Target, a bacterial cytidine deaminase: MSSARPDWDHLFRRARAVARHAYAPYSGYYVGAAGLVDDGRVVEGCNVENASYGLALCAECSVVCALHASGGGRLVAIAVVAGRDADDLQPGKPCGRCRQLLYEAGGGDLRVNEHHTISEMLPDAFGPDALR

Starting design, a 79-residue minibinder: SNLFDEMFEVIREEYPDKALDEQELYGISKELMAYLEEEVGGPVDDVYKLFEGMSEEEAREYLRESLEEIEDEIKVYFQ

Computed backbone of the complex, before any changes:
């Protein structure tokens, strides 16, 4: 079954659309993400800030939560867009904590914004192999 | 004009050779804000109040010093 192949135009559209729901009163910075699951589902999320800022949730965290809340599986692709203007969001690399979350959810081959893999963005400073 | 905009500027100035995109700047700014909350012992609004009492030069220097304190937390962005 080839239904899990990425439609990047669709993923970026979903990421831009969900970013409009971001709760970012402290930064004014909108982030949206849409992930393709290995069974063909698309899961999405946006950033949700908090008055205690250490509790702020990234868009990619929201995607990982949605992945498991909708039945689990493995992420094979994710589109991430961000910016200050909800009408002009641009592709951007995941933030550092989210890179580790995405690595756990999709492995090193997880595609990010079409042309990158998560392994390219996460050094071997701390990964599953480091726990062995 | 908000504190996150100043953070973006200071981070770019401190790491000019890293070619950070805006999402990476946001990621570093989130770590910086979390550190600042711990320093003031209160929520994000208390961090904003702290910076309201500073000159622009004082604020930038405070942010630079704070970045030095979190270098281990943000080194993932520099690979």
């Amino acid at each position: 079954m080839s239904s899990a192949r990425p439609d990047w135009d669709h993923l970026f559209r979903r990421a831009r659309a969900v970013a409009r729901h971001a709760y970012a009163p402290y930064s004014g910075y909108y982030v949206g993400a849409a992930g393709l699951v290995d069974d063909g589902r698309v899961v999405e999320g946006c950033n949700v800030e908090n008055a205690s800022y250490g509790l702020a949730l990234c868009a990619e965290c929201s995607v990982v939560c949605a992945l498991h809340a909708s039945g689990g599986g493995r992420l094979v692709a994710i589109a991430v867009v961000a910016g200050r203007d909800a009408d002009d969001l641009q592709p951007g690399k995941p933030c550092g904590r989210c890179r580790q979350l995405l690595y756990e959810a999709g492995g090193g081959d997880l595609r990010v914004n079409e042309h990158h893999t998560i392994s390219e963005m996460l050094p071997d400073a701390f990964g599953p192999d480091a726990l062995r | 004009s908000n504190l996150f905009d100043e953070m973006f500027e200071v981070i770019r100035e401190e790491y000019p050779d890293k070619a950070l995109d805006e999402q990476e700047l946001y990621g570093i700014s989130k770590e910086l804000m979390a550190y600042l909350e711990e320093e003031v012992g209160g929520p994000v609004d208390d961090v904003y109040k702290l910076f309201e009492g500073m000159s622009e030069e004082e604020a930038r220097e405070y942010l630079r010093e704070s970045l030095e304190e979190i270098e281990d937390e943000i080194k993932v962005y520099f690979q």

The target site offers aromatic rings (Tyr26, Tyr29, Tyr53), nonpolar strand residues (Val31, Val80, Ala82), and charged groups including Glu49, Glu60, Arg84, Lys93 and Arg99. The binder meets it mainly through helix 2, supported by its other helices and loops. All structures and binding effects here are predictions, and none of these binders has been made or tested.

Every replacement is in the binder. Each mutant is built on and compared with the running best, initially the starting design.

## Mutant 1

Q: How does F4S, in helix 1, fare?

A: It is computed to be strongly unfavorable and is dropped. Binder Phe4 rests against target Tyr26, Ser27 and Tyr53, while the serine mutant cannot be placed reliably. Serine is probably too small and polar to cover this aromatic patch.

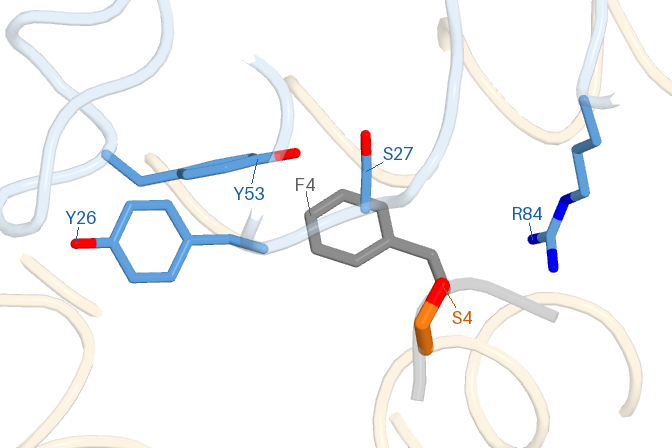
F4S near target Tyr26, Ser27 and Tyr53, with the old side chain gray, the new one orange and target residues blue. In every panel, a dashed line is a polar contact in that particular model; the discussion ignores those that don't recur across predictions.

## Mutant 2

Q: What about F4R together with E24L, in helix 2?

A: The pair is computed to be very unfavorable, and no dependable binding mode emerges. It removes the binder's Phe4 ring and Glu24, which contacts target Lys93 and forms a salt bridge with Arg99. Either loss could be responsible.

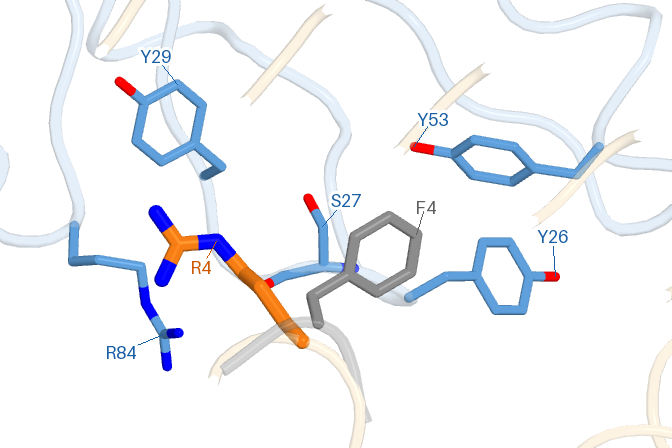
F4R, laid onto the earlier design's pose, near target Tyr26, Tyr29 and Tyr53.

## Mutant 3

Q: What do Q23R and E24Y do in helix 2?

A: They are computed to be unfavorable, leaving the starting design as the running best. Binder Gln23 lies against target Val31, Ala82 and the Gly92–Pro94 loop. Arginine may fit poorly there, and tyrosine cannot keep the salt bridge to target Arg99, but the mutant's placement is too uncertain to tell.

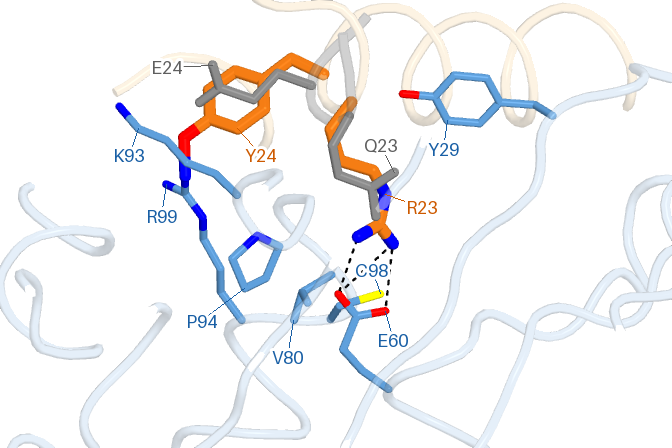
Q23R and E24Y near target Glu60, Lys93 and Arg99.

## Mutant 4

Q: What is the effect of E22G, at the start of helix 2?

A: It is computed to be favorable and joins the running best. Both glutamate and glycine hydrogen-bond to target Tyr29 through the binder's backbone, so that bond needs no side chain. Binder Asp21 trades packing against target Lys93 for a salt bridge, and binder Gln23 reaches target Val80, although binder Lys30 leaves target Cys95. Glycine may let its neighbors settle better.

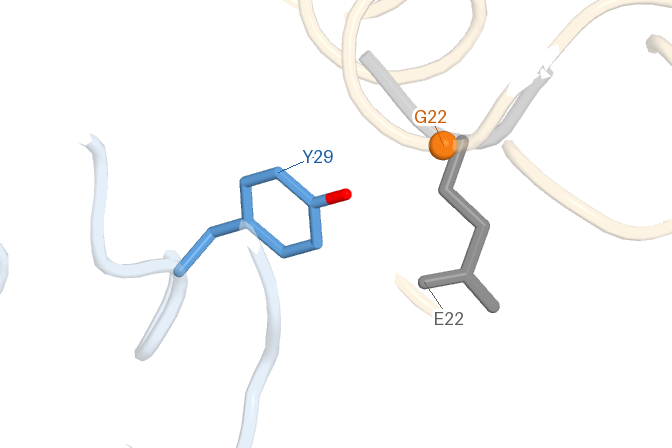
E22G beside target Tyr29.

## Mutant 5

Q: How do D5Y, in helix 1, and V76L, in helix 4, fare?

A: This mutant is computed to be strongly unfavorable. Binder Tyr5 hydrogen-bonds to the backbone of target Ser27 and Gly28, but only leans on Arg84, where aspartate makes a salt bridge. Binder Leu76 loses valine's contact with target Gly96. The new bonds apparently fail to offset the losses.

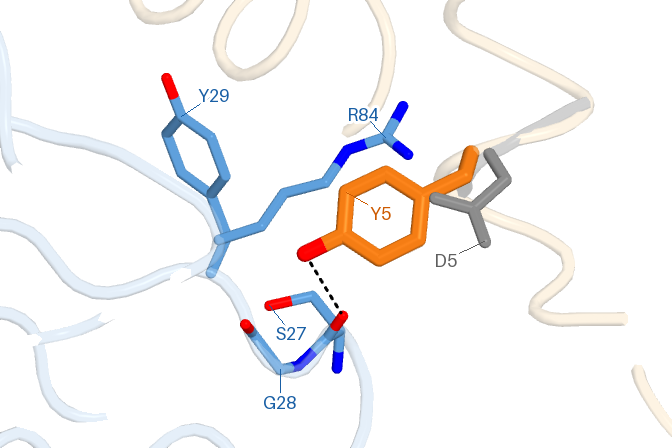
D5Y near target Ser27, Gly28 and Arg84.

## Mutant 6

Q: What follows from N2H near the N-terminus, G27I in helix 2 and V44T in helix 3?

A: The trio is computed to be highly unfavorable, with no trustworthy complex. In the running best, binder Asn2 bonds to the backbone of target Ser27, binder Gly27 grazes target Cys95, and binder Val44 meets target Tyr26 and Tyr53. Isoleucine may crowd the interface, or threonine may be too polar beside those rings.

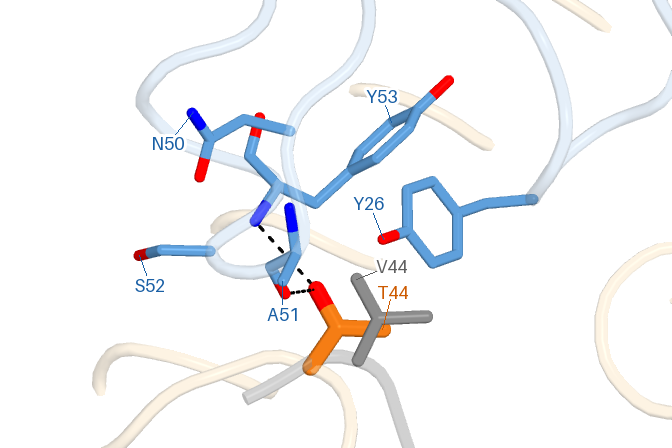
V44T near target Tyr26, Ala51 and Tyr53.

## Mutant 7

Q: How does F8S, in helix 1, fare with the loop replacement D21S and with E24D?

A: Together they are computed to be very unfavorable, and the binder's position becomes uncertain. Binder Phe8 covers target Tyr29, while binder Asp21 and Glu24 pair with target Lys93 and Arg99. Shortening these side chains plausibly costs both aromatic packing and charge pairing.

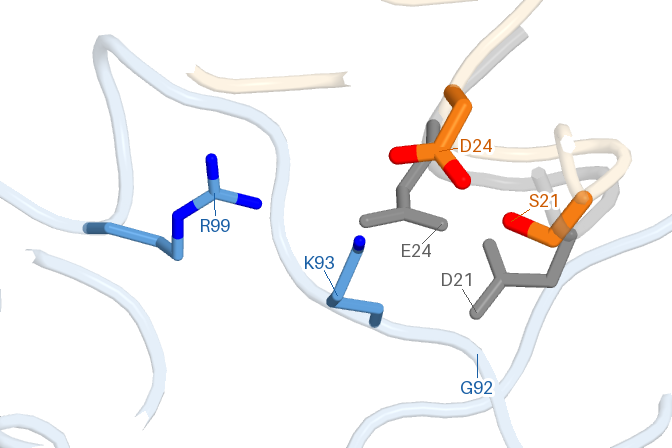
E24D and D21S near target Gly92, Lys93 and Arg99.

## Mutant 8

Q: What happens with D5K plus K30W, in helix 2?

A: The combination is computed to be strongly unfavorable. Binder Trp30 keeps lysine's contact with target Tyr53, bonds to its backbone, and reaches target Ala56, Leu57, Cys58 and Arg97. Binder Lys5, however, replaces the salt bridge to target Arg84 with neighboring positive charges. Repulsion may outweigh the extra packing, though tryptophan's bulk could also hurt.

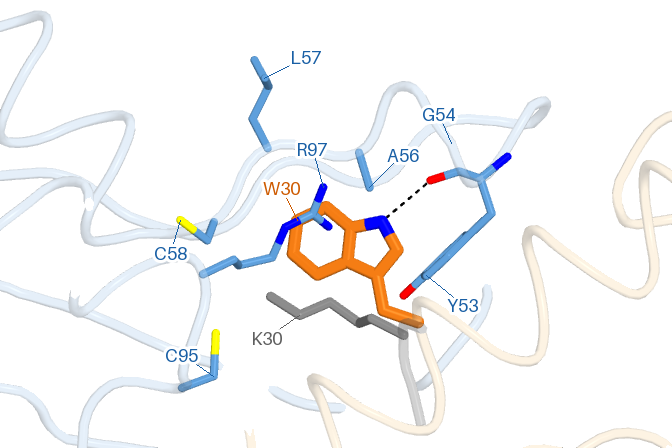
K30W near target Tyr53, Ala56, Cys58 and Arg97.

## Mutant 9

Q: What does K75R do in helix 4?

A: It is computed to be roughly neutral and is not kept. Neither side chain holds a lasting contact with the target, and the charge is preserved, which fits the lack of change.

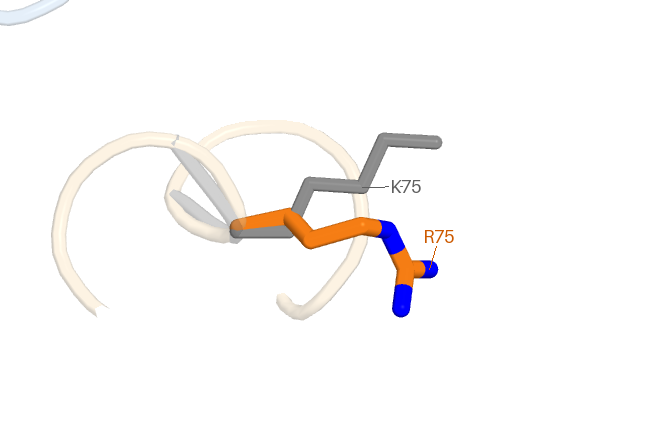
K75R, with no target residue near enough to draw.

## Mutant 10

Q: And V76P, one position along?

A: This replacement is computed to be highly unfavorable. Binder Val76 sits against target Gly96, whereas proline only brushes Gly96 and Arg99. Binder Gln23 also loses target Val80 and Ala82. Proline lacks the backbone hydrogen that helices use for bonding, so it may distort helix 4 and shift the binder.

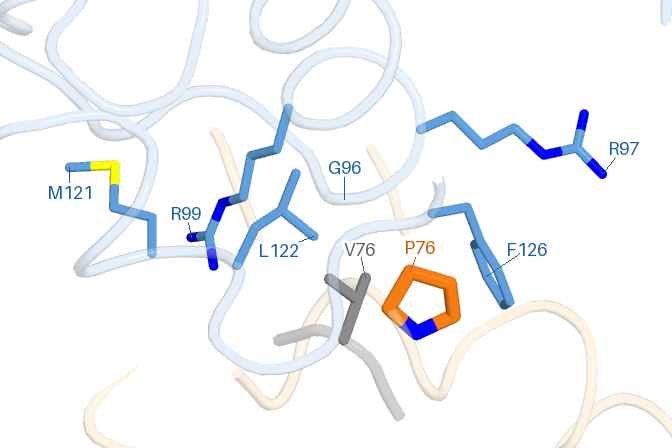
V76P near target Gly96 and Arg99.

## Mutant 11

Q: How do Y26D, in helix 2, and Y48M, in helix 3, fare?

A: They are computed to be unfavorable. The binder's Tyr26 lies against target Tyr29 and Val31 and hydrogen-bonds to Asn47, Glu49 and Tyr53. Aspartate, presumably too short, retains only the Tyr29 contact. Binder Met48 also gives up a hydrogen bond to the backbone of the target's own Tyr26, so both replacements may contribute.

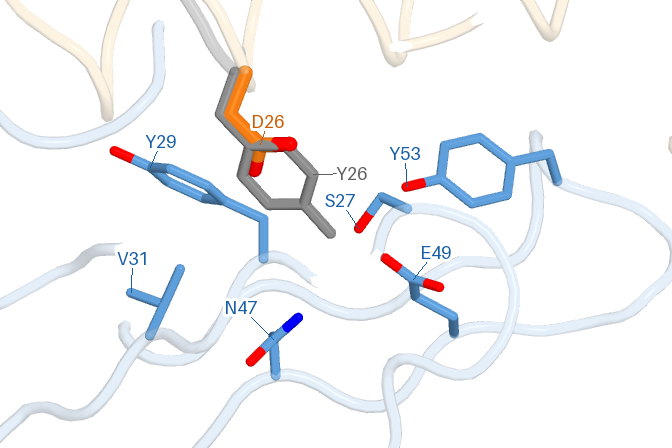
Y26D near target Tyr29, Val31, Asn47, Glu49 and Tyr53.

## Mutant 12

Q: What comes of Q23L with K30M, both in helix 2?

A: The pair is computed to be favorable and joins E22G in the running best. Binder Leu23 loses glutamine's hydrogen bond to target Glu60 but stays against Val31, Val80 and Ala82. Binder Met30 keeps target Tyr53 and adds Ala56 and Cys58. Nonpolar side chains seem to suit these surfaces, though neither replacement is tried alone.

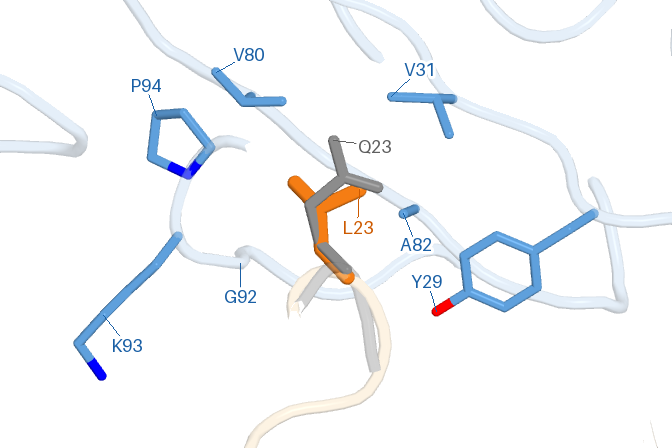
Q23L near target Val31, Val80 and Ala82.

## Mutant 13

Q: What is the effect of L23Q with V76P?

A: It is computed to be very unfavorable. Binder Gln23 regains its bond to target Glu60 but loses Ala82, and the backbone of binder Pro76 bonds to target Arg99. Proline's earlier result makes it a likely cause, and losing leucine may add to the cost.

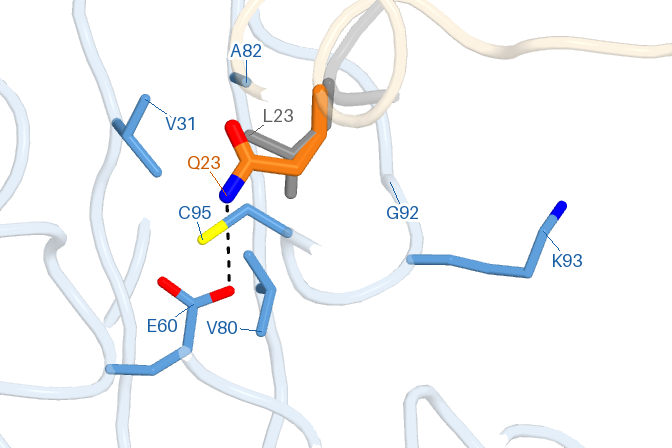
L23Q near target Val31, Glu60 and Val80.

## Mutant 14

Q: How do A34I in helix 2, P43G in a loop and A59S in helix 4 fare?

A: The set is computed to be favorable, and all three enter the running best. Binder Ala34 only skims target Gly54 and Arg97, whereas isoleucine settles onto Tyr53 and Gly54. Binder position 43 still just grazes target Ala51, and position 59 stays out of steady contact. The added packing is a plausible but unisolated cause, and it comes with binder Glu37 losing its bond to target Gly54.

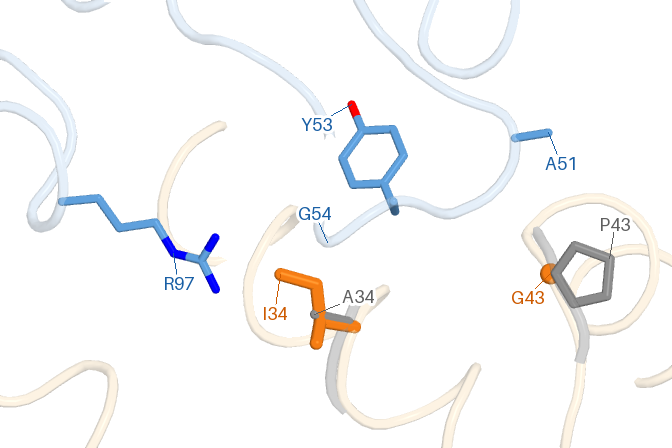
A34I and P43G near target Ala51, Tyr53 and Gly54.

## Mutant 15

Q: What results from F4Y with V44I?

A: This mutant is computed to be unfavorable. Both new side chains keep their predecessors' partners, including target Tyr26 and Tyr53, and the backbone bond from binder position 44 to target Ala51 survives. The contacts do not explain the decline.

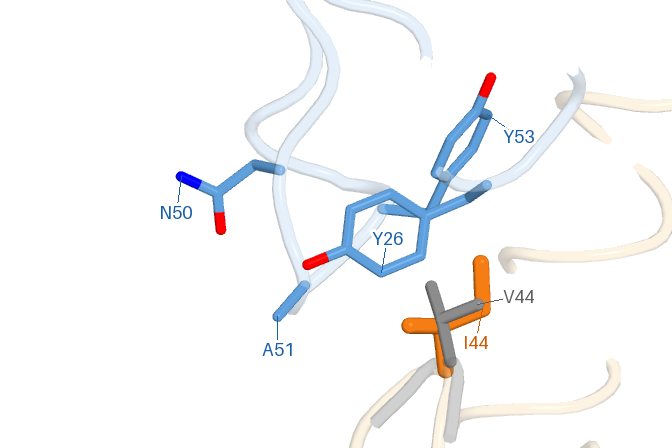
V44I near target Tyr26, Ala51 and Tyr53.

## Mutant 16

Q: What about F4M, D21L and V44Y together?

A: They are computed to be strongly unfavorable, and the complex cannot be modelled with confidence. Methionine removes a ring from beside target Tyr26 and Tyr53, tyrosine may overfill the same patch, and leucine cannot form aspartate's salt bridge to target Lys93.

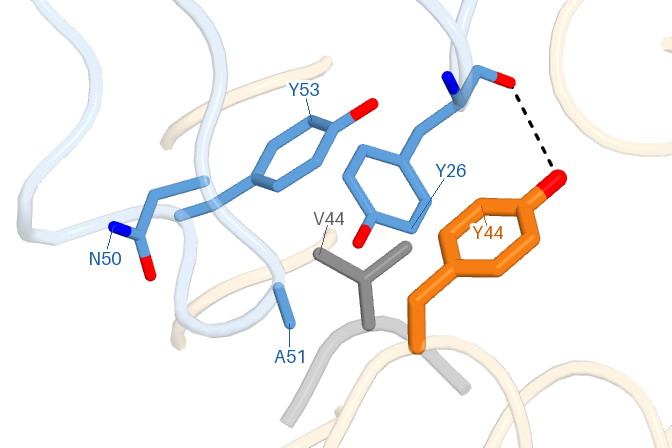
V44Y near target Tyr26, Ala51 and Tyr53.

## Mutant 17

Q: How does D21E fare with L23N?

A: The pair is computed to be unfavorable. Binder Glu21 keeps its charge and its bond to the backbone of target Lys93, yet loses the salt bridge, suggesting that length matters. Binder Asn23 bonds to target Glu60 and Lys93 but loses Val80, so polar contacts may be a poor trade for nonpolar packing here.

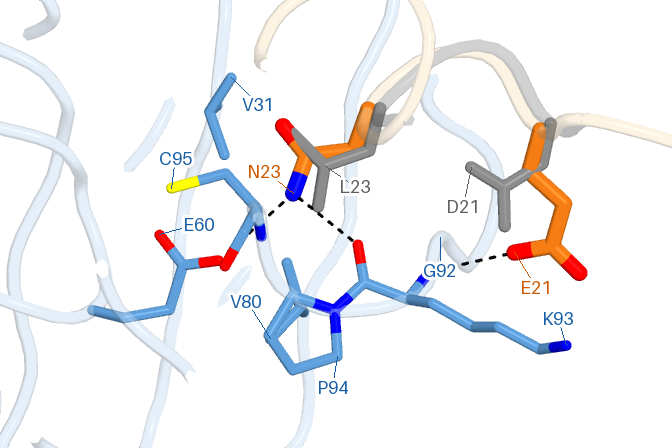
L23N and D21E near target Glu60, Val80 and Lys93.

## Mutant 18

Q: What do N2H, L23S and the C-terminal Q79L do?

A: This combination is computed to be highly unfavorable and is dropped. Binder His2 loses the bond to target Ser27, and binder Ser23 no longer reaches target Val31, Val80 or Ala82. The salt bridge from binder Glu24 to target Arg99 also disappears. Binder Leu79 adds target Met121 alongside Pro123, apparently too little to compensate.

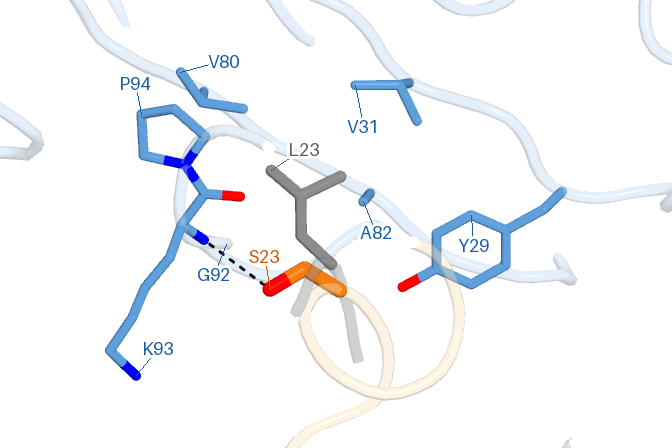
L23S near target Val31, Val80, Ala82 and Lys93.

## The resulting design

The overall best is mutant 14, carrying E22G, Q23L, K30M, A34I, P43G and A59S. It is computed to be far more favorable than the start, with a confidently predicted interface.

Its sequence: SNLFDEMFEVIREEYPDKALDGLELYGISMELMIYLEEEVGGGVDDVYKLFEGMSEEESREYLRESLEEIEDEIKVYFQ

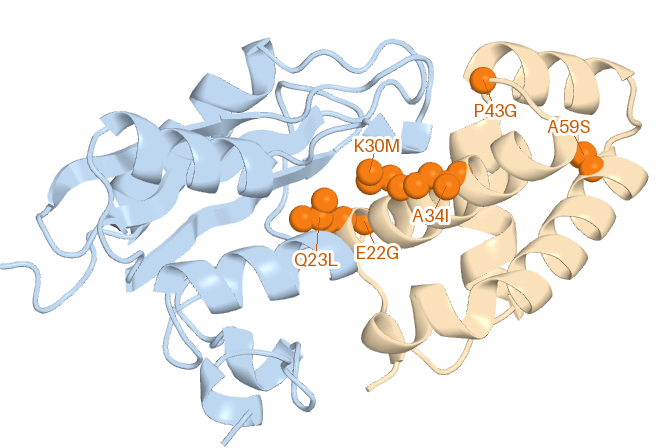
The final complex, with the target pale blue, the binder pale orange and side chains that differ from the start as orange spheres.

## What the target wants

The predictions favor a helix 2 with nonpolar side chains at the interface: binder Leu23 against target Val31, Val80 and Ala82, and binder Met30, Met33 and Ile34 around target Tyr53. On the same helix, glycine is preferred to glutamate at 22, and binder Tyr26 supplies both packing and hydrogen bonds.

Around this center, they favor binder Phe4, Phe8 and Val44 on the target's tyrosines, and binder Asp5, Asp21 and Glu24 opposite target Arg84, Lys93 and Arg99, respectively. Most of these preferences are inferred from combined replacements, with the clearest evidence at binder positions 4, 22 and 76.

The predictions argue against serine at binder position 4, proline at 76, short polar residues at 23, and replacements that break the salt bridges, even when new contacts appear elsewhere.